The target was a DUF4296 domain-containing protein from Cytophagales. Its site was a helical surface on which hydrophobic side chains lay among acidic and basic ones.

Target sequence: MKKTIFFFVFVIGVISCGDDKAPPYLLSEDEMVGVMVDIHMAEGMASSLPVSYDSSKKLYPLFESRVFEKHQVTDTTYTKSLEFYLRDTEKMKELYGRVIDSLNVKEKIGQEED

Starting design, a minibinder of 63 residues: DEIEALFARLRRKAAEKKASPEIVLMLKAVYQLYRRYQRKGGNAESDEKVEELARMVEKLIDQ

Backbone model:
Amino acid sequence: MKKTIFFFVFVIGVISCGDDKAPPYLLSEDEMVGVMVDIHMAEGMASSLPVSYDSSKKLYPLFESRVFEKHQVTDTTYTKSLEFYLRDTEKMKELYGRVIDSLNVKEKIGQEED
Amino acid sequence: DEIEALFARLRRKAAEKKASPEIVLMLKAVYQLYRRYQRKGGNAESDEKVEELARMVEKLIDQ
Repeated sequence: MKKTIFFFVFVIGVISCGDDKAPPYLLSEDEMVGVMVDIHMAEGMASSLPVSYDSSKKLYPLFESRVFEKHQVTDTTYTKSLEFYLRDTEKMKELYGRVIDSLNVKEKIGQEED
Repeated sequence: DEIEALFARLRRKAAEKKASPEIVLMLKAVYQLYRRYQRKGGNAESDEKVEELARMVEKLIDQ
């Protein structure tokens, strides 16, 4: 009895690992702010590289993928969430206020170290 | 293209109107959404969504 149950669970787990994660859903406001801060930082990092325009274009998606991996989100989930939040301009202004506050804290720490 | 020209115009307007940092970042977000659609193949439907969102942000710039 237990051996049969373990076999089914193992097979199901393997199948899930081979496909995309769960269907897209909306990121919460907190998750959205966290991802947006890191996306903004990734854009800044890519634009500051001493490389050709072609190289920069190829490198940015790699930085972006690292952000998505860190937050355990898919490109599709982020894209759909971005579409959703942008249609509510008052909410999106609030979220960007939080993003700006987070970036200002990071900038303040950098200035103190100088 | 026409959408790139639209964003160039809106960035100039945001600077001239001294739009708040939040509004500037919202404009950048709509542009990034456009870039993401283009990487996925893009089509007339996605271009229309981007233009609609850009107009919504333009209204905030004008306020």

Every structure and effect described here was computed by prediction, not measured. Substitutions always refer to the binder, as do residues numbered up to 63 unless marked as the target's; higher numbers belong to the target.

At the start, binder helix 2 laid L25, M26 and A29 against target Y96, and L33 against L82 and E83. Further along, R36, R39 and K40 formed salt bridges in the acidic patch of E64 and D75, while helix 3 covered E83, L86, R87 and T89. Each step altered the working design, the best one so far, and was compared with it.

Our calculations indicated that the first step, P21L/M26V/A29G, was neutral toward complex formation. L21 settled against target I100, but the shorter V26 gave up T89, and G29, lacking a side chain, only grazed Y96. Gains and losses in packing may have cancelled, and the starting design stayed.

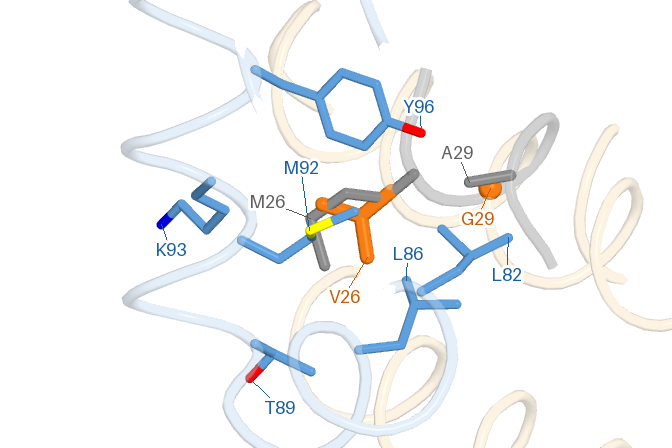
M26V and A29G are shown near target L86, T89 and Y96, with old side chains gray, new ones orange and target residues blue. Throughout, dashed lines are the polar contacts of just the one model drawn; the text goes by what most predictions agree on, which may be fewer bonds.

The S46Q/E52A/M56K variant's predicted grip was about as tight as before. On helix 3, A52 lost the salt bridge to target R87, while K56 made a hydrogen bond to the backbone of that same residue, perhaps in compensation. Position 46 had no lasting contact in either form. The substitutions were not kept.

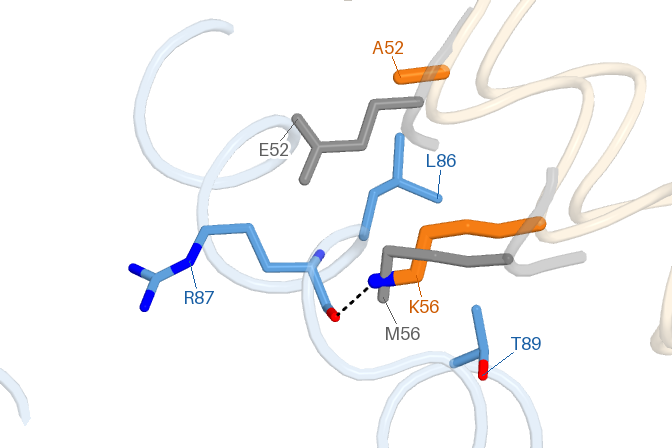
M56K and E52A are shown with target L86, R87 and T89.

The modelled interaction suffered with L25A/M26L/L53K/L60I. A25 no longer reached target I100, L26 left Y96 and T89, K53 left R87, and I60 only brushed T89. Salt bridges to E83 and R87 also vanished, so the cost was probably spread over both contacting helices.

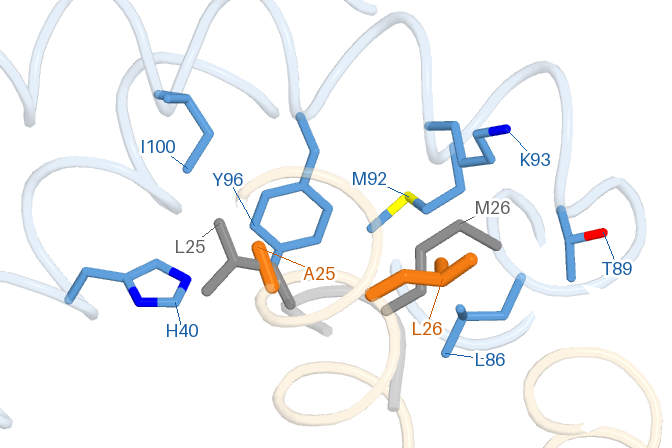
M26L and L25A are shown with target M92, Y96 and I100.

Calculations indicated that L25W/Y37K/K40Q/L60N disfavored complex formation. The bulky W25 exchanged target I100 for target M36 and M92, while M26 and A29 lost Y96, suggesting that the indole disturbed its neighbors' fit. K37 paired with E83 but lacked the tyrosine's packing, Q40 held D75 by a hydrogen bond in place of a salt bridge, and N60 scarcely met T89.

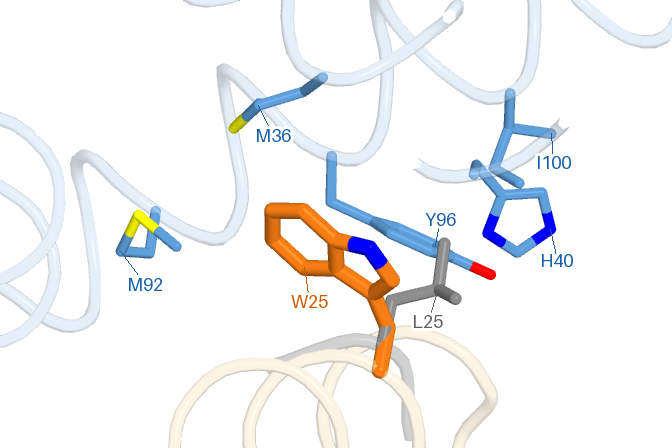
L25W is shown among target M36, M92, Y96 and I100.

The E22D/L33F/R36Y/R39Q variant's predicted grip was far looser. It could not be placed reliably on the target, so there were no new contacts to interpret. Removing both arginines that had paired with target E64 was a plausible cause, as was forcing a larger ring into the space L33 had filled beside L82.

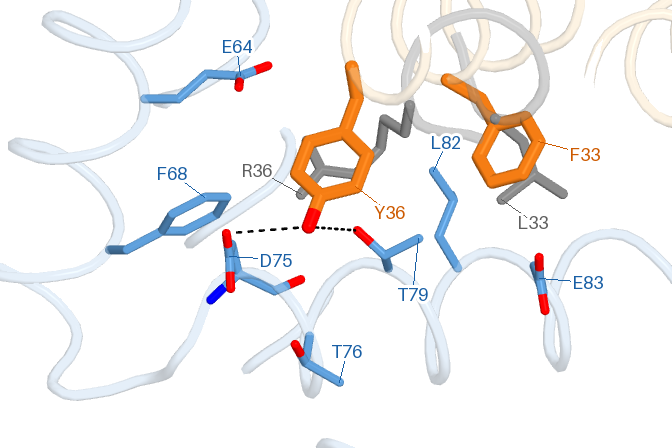
R36Y and L33F are shown with target E64, D75, T79 and L82.

With M26V/K28G/K49R/M56K, the modelled interaction benefited. V26 kept target M92, K93 and Y96, R49 preserved the salt bridge to E83, and K56 bonded to the R87 backbone; position 28 had no persistent contact. Elsewhere E52 lost its bridge to R87, but I23 gained packing on K93 and L33 on L86. Since M26V and M56K had each appeared in a neutral step, no single substitution could take the credit. This variant became the working design.

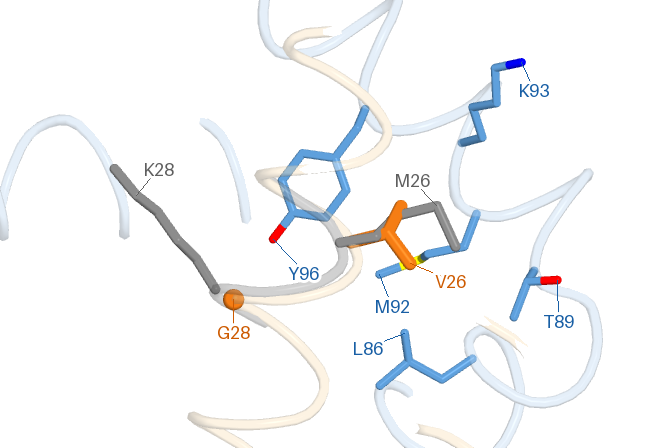
M26V and K28G are shown with target M92, K93 and Y96.

Our calculations indicated that A29E/K40A/R55E strongly disfavored complex formation. The small A29 had rested against target L86 and Y96. Glutamate there found a hydrogen bond to target H40, but the binder shifted, probably because a long, charged side chain fitted poorly in this hydrophobic spot. A40 also lost the bridge to D75, while position 55 stayed out of steady contact.

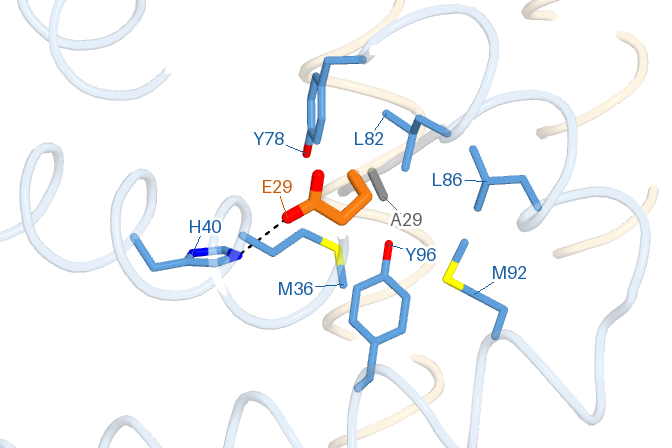
A29E is shown among target H40, L82, L86 and Y96.

The P21V/L25V/R36L variant's computed grip was looser than before. L36 lay against target Y78 and T79 but could not replace arginine's salt bridges to E64 and D75. V25 fell short of I100, which V21 only skimmed. Both the lost charge pairing and the shorter reach likely contributed.

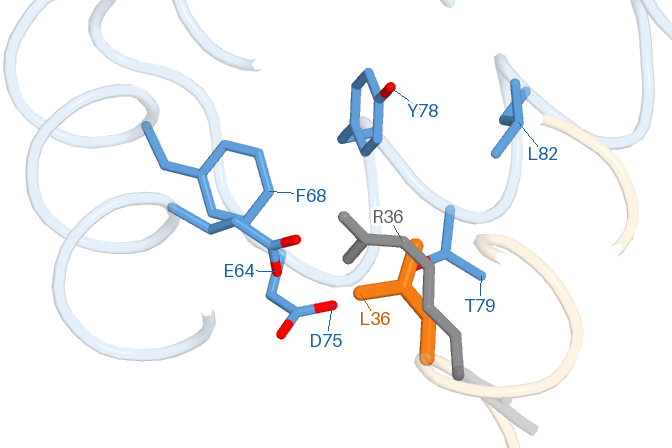
R36L is shown with target E64, D75, Y78 and T79.

The predicted interaction suffered with Y37N/R49Y/L53E. N37 lost the ring's contacts with target T79 and E83, and Y49 replaced a salt bridge to E83 with packing and a backbone hydrogen bond. E53 let go of R87 and put a carboxylate against L86, presumably a poor partner for leucine.

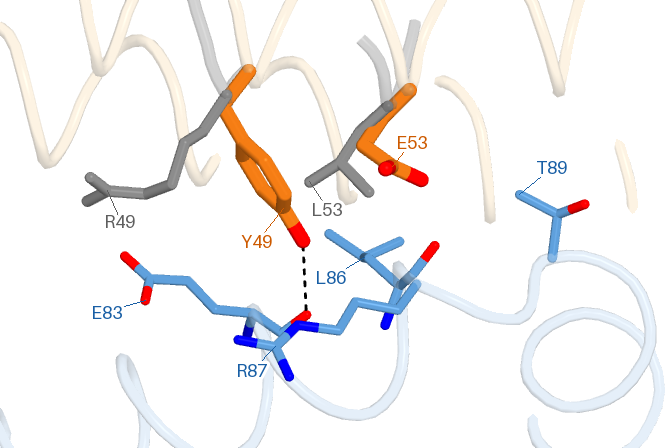
R49Y and L53E are shown with target E83, L86 and R87.

By our calculations, K40M/L53F/V57K/L60K disfavored complex formation. F53 extended its packing to target E83, binder K57 hydrogen-bonded to T89 and the L86 backbone, and K60 stayed on T89. However, M40 traded the D75 bridge for packing on T79, and A29 lost L86. The added contacts may not have repaid these losses and the cost of stripping water from lysine.

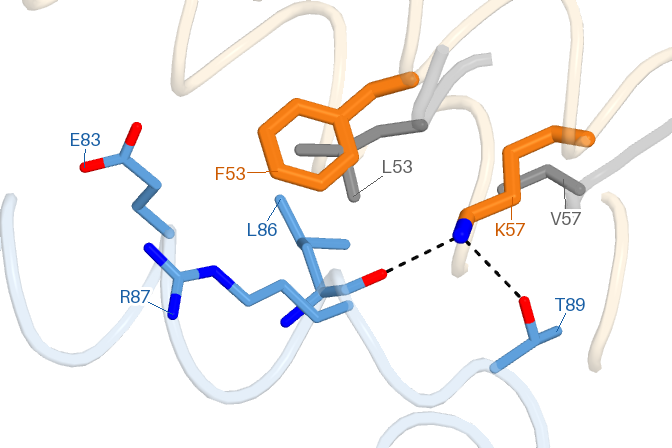
L53F and V57K are shown with target E83, L86, R87 and T89.

The L33E/R49M/L53F/L60F variant's predicted grip was much looser, and no dependable arrangement of the complex emerged. L33 had nestled against target L82, E83 and L86, so glutamate would have brought negative charge up to two leucines and another acid. That was a likely cause, although R49M also removed a charge partner of E83 and two rings added bulk to helix 3.

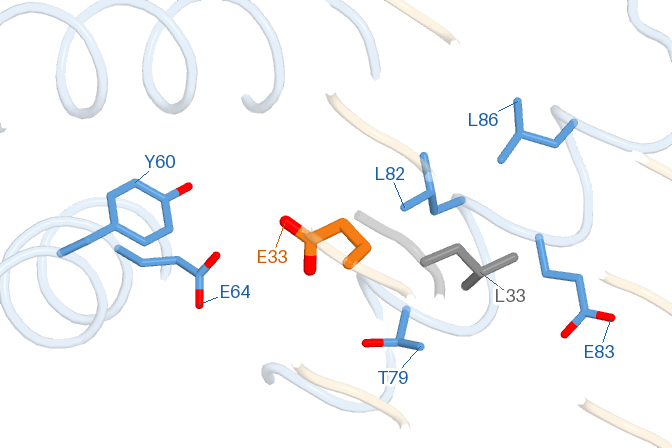
L33E is shown near target L82, E83 and L86, with the variant laid onto the earlier design's pose.

The modelled interaction suffered greatly with L25V/V26L/Y37R. V25 retained target Y96 and I100 this time, but L26 moved from K93 and Y96 toward L86 and T89. R37 formed a salt bridge with E83 at the expense of the ring's packing. As with lysine earlier, charge at 37 seemed a poor replacement for a ring, though the contacts did not fully explain so large a drop.

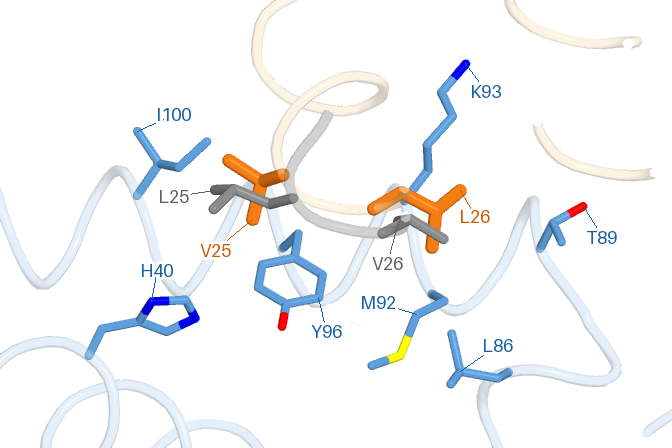
V26L and L25V are shown with target L86, M92, Y96 and I100.

Calculations indicated that V26M/Y37F/K40A was roughly neutral toward complex formation. M26 regained target T89, F37 kept T79 while losing E83, and A40 abandoned D75. Neither the tyrosine hydroxyl nor the K40 salt bridge therefore appeared essential in this setting. The working design was unchanged.

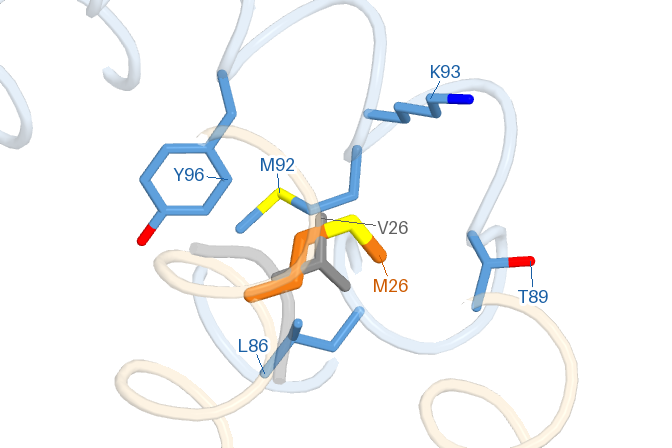
V26M is shown with target T89, M92, K93 and Y96.

The I3P/I23T/A29G variant's predicted grip was tighter than before. G29 only lightly touched target L82, L86 and Y96, T23 eased away from K93, and P3 on helix 1 made no stable contact. Q32, however, gained packing on Y78. Removing the methyl at 29 may have let helix 2 settle differently, but A29G had also been part of a neutral step, so the cause remained uncertain. All three substitutions were carried forward.

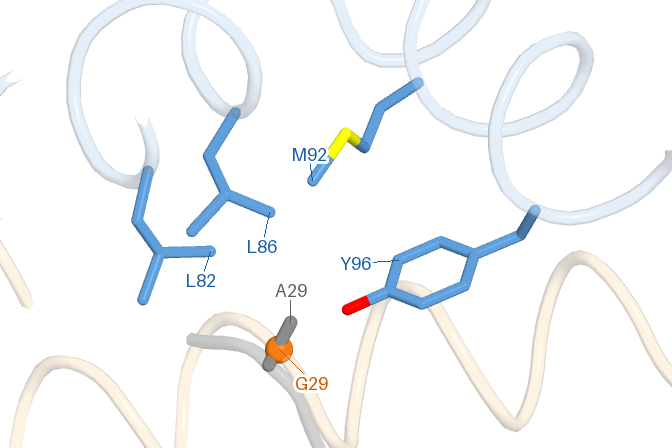
A29G is shown with target L82, L86, M92 and Y96.

The computed interaction benefited from D1S/Y37F/A44P. F37 stayed on target T79 and shed the hydrogen bond to E83, while positions 1 and 44 had no steady target partner. K56 lost its backbone bond to R87, and R35 approached the like-charged target K57. These contacts did not explain the gain; an effect of P44 on the shape of helix 3 was one possibility. The variant became the working design.

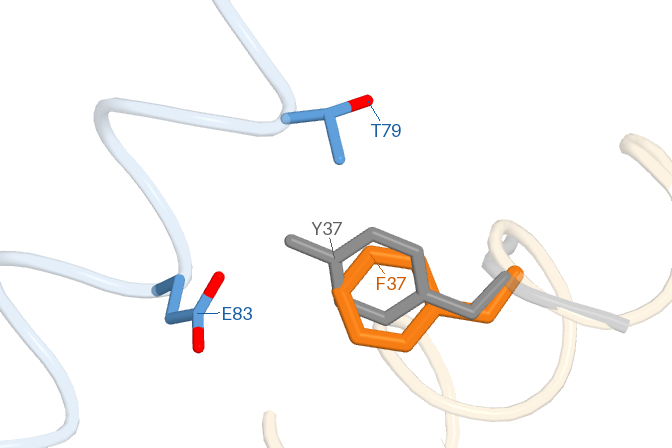
Y37F is shown with target T79 and E83.

Our calculations indicated that V26M/V30I/R39Y disfavored complex formation. M26 again added target T89 and I30 stayed on L86, but Y39 lost the salt bridge to E64, while F37 came off T79 and L60 off K93. Because methionine at 26 had been tolerated before, the missing arginine was the likelier cause, though V30I could not be excluded.

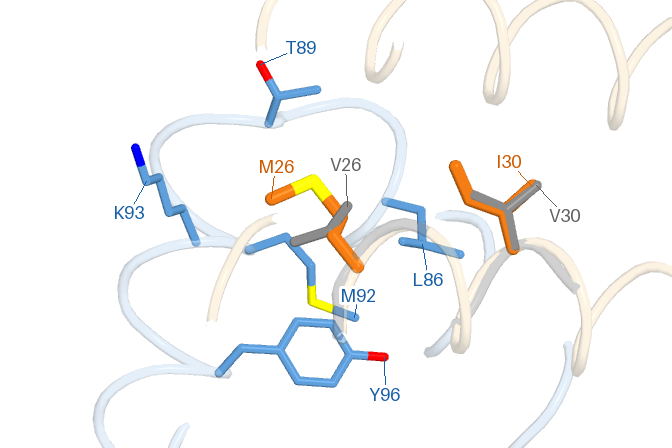
V26M and V30I are shown with target L86, T89, M92 and Y96.

The L25A/R36Q/R49Y variant's modelled grip was far looser. R36 had bridged target E64 and D75, lain along F68 and Y78, and hydrogen-bonded to T79. The shorter, neutral glutamine managed only a hydrogen bond to E64 and packing on T79. With A25 losing I100 and Y49 losing the E83 salt bridge, several anchors probably weakened together.

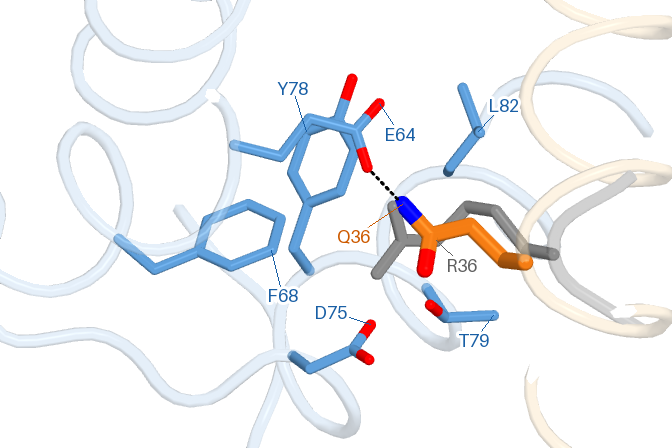
R36Q is shown with target E64, F68, D75, Y78 and T79.

The predicted interaction suffered severely with V26F/G29V/F37N/K40N. F26 left target M92 and K93 for L86, V29 pressed on L82 and Y96, and nearby V30 and Q32 lost L86 and Y78, respectively. Added bulk may have propped helix 2 out of position, while neither asparagine maintained a contact.

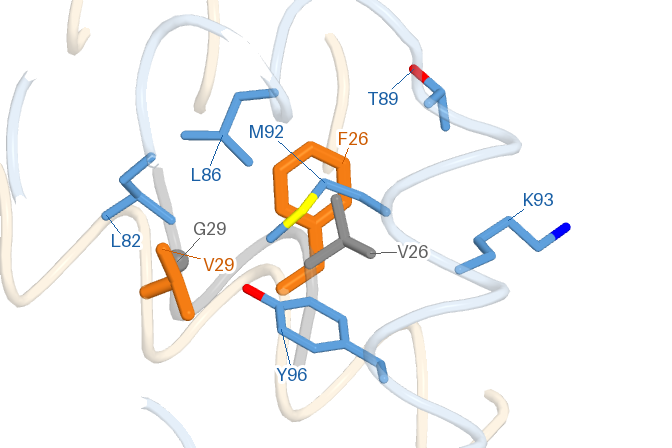
V26F and G29V are shown with target L82, L86, M92 and Y96.

The best design overall thus carried D1S/I3P/I23T/M26V/K28G/A29G/Y37F/A44P/K49R/M56K. Its predicted binding was far better than that of the starting design, and its interface was modelled with confidence.

Final sequence: SEPEALFARLRRKAAEKKASPETVLVLGGVYQLYRRFQRKGGNPESDERVEELARKVEKLIDQ

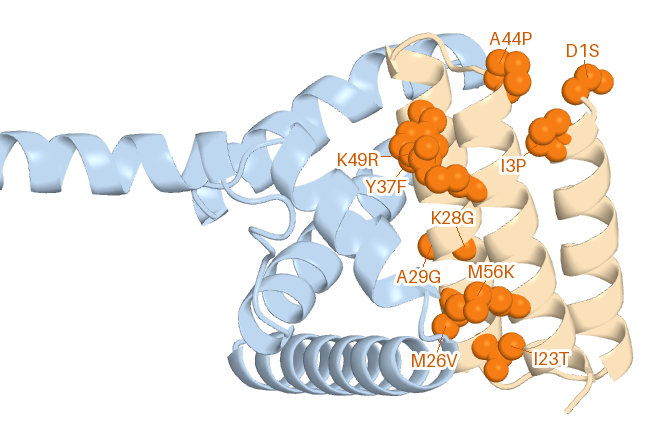
The whole final complex is shown with the target pale blue, the binder pale orange and side chains that differ from the start as orange spheres.

Because substitutions always came in groups, the preferences at single positions remained inferences. The predictions favored a helix 2 that was hydrophobic at one end of its contact face and basic at the other. The hydrophobic part called for leucine at 25 against target Y96 and I100, valine or methionine at 26 against M92, K93 and Y96, glycine or alanine at 29, and leucine at 33 against L82 and L86. The basic part called for arginine at 36, spanning E64 and D75, supported by arginine at 39, with phenylalanine or tyrosine at 37 over T79; lysine at 40 seemed more dispensable. On helix 3, the favored designs kept a basic residue at 49 for E83, leucine at 53 on L86 and R87, and leucine at 60.

The predictions went against variants with acids at 29, 33 or 53, extra bulk at 29 or 33, a smaller or larger side chain at 25, leucine or phenylalanine at 26, no ring at 37, or no positive charge at 36, 39 or 49.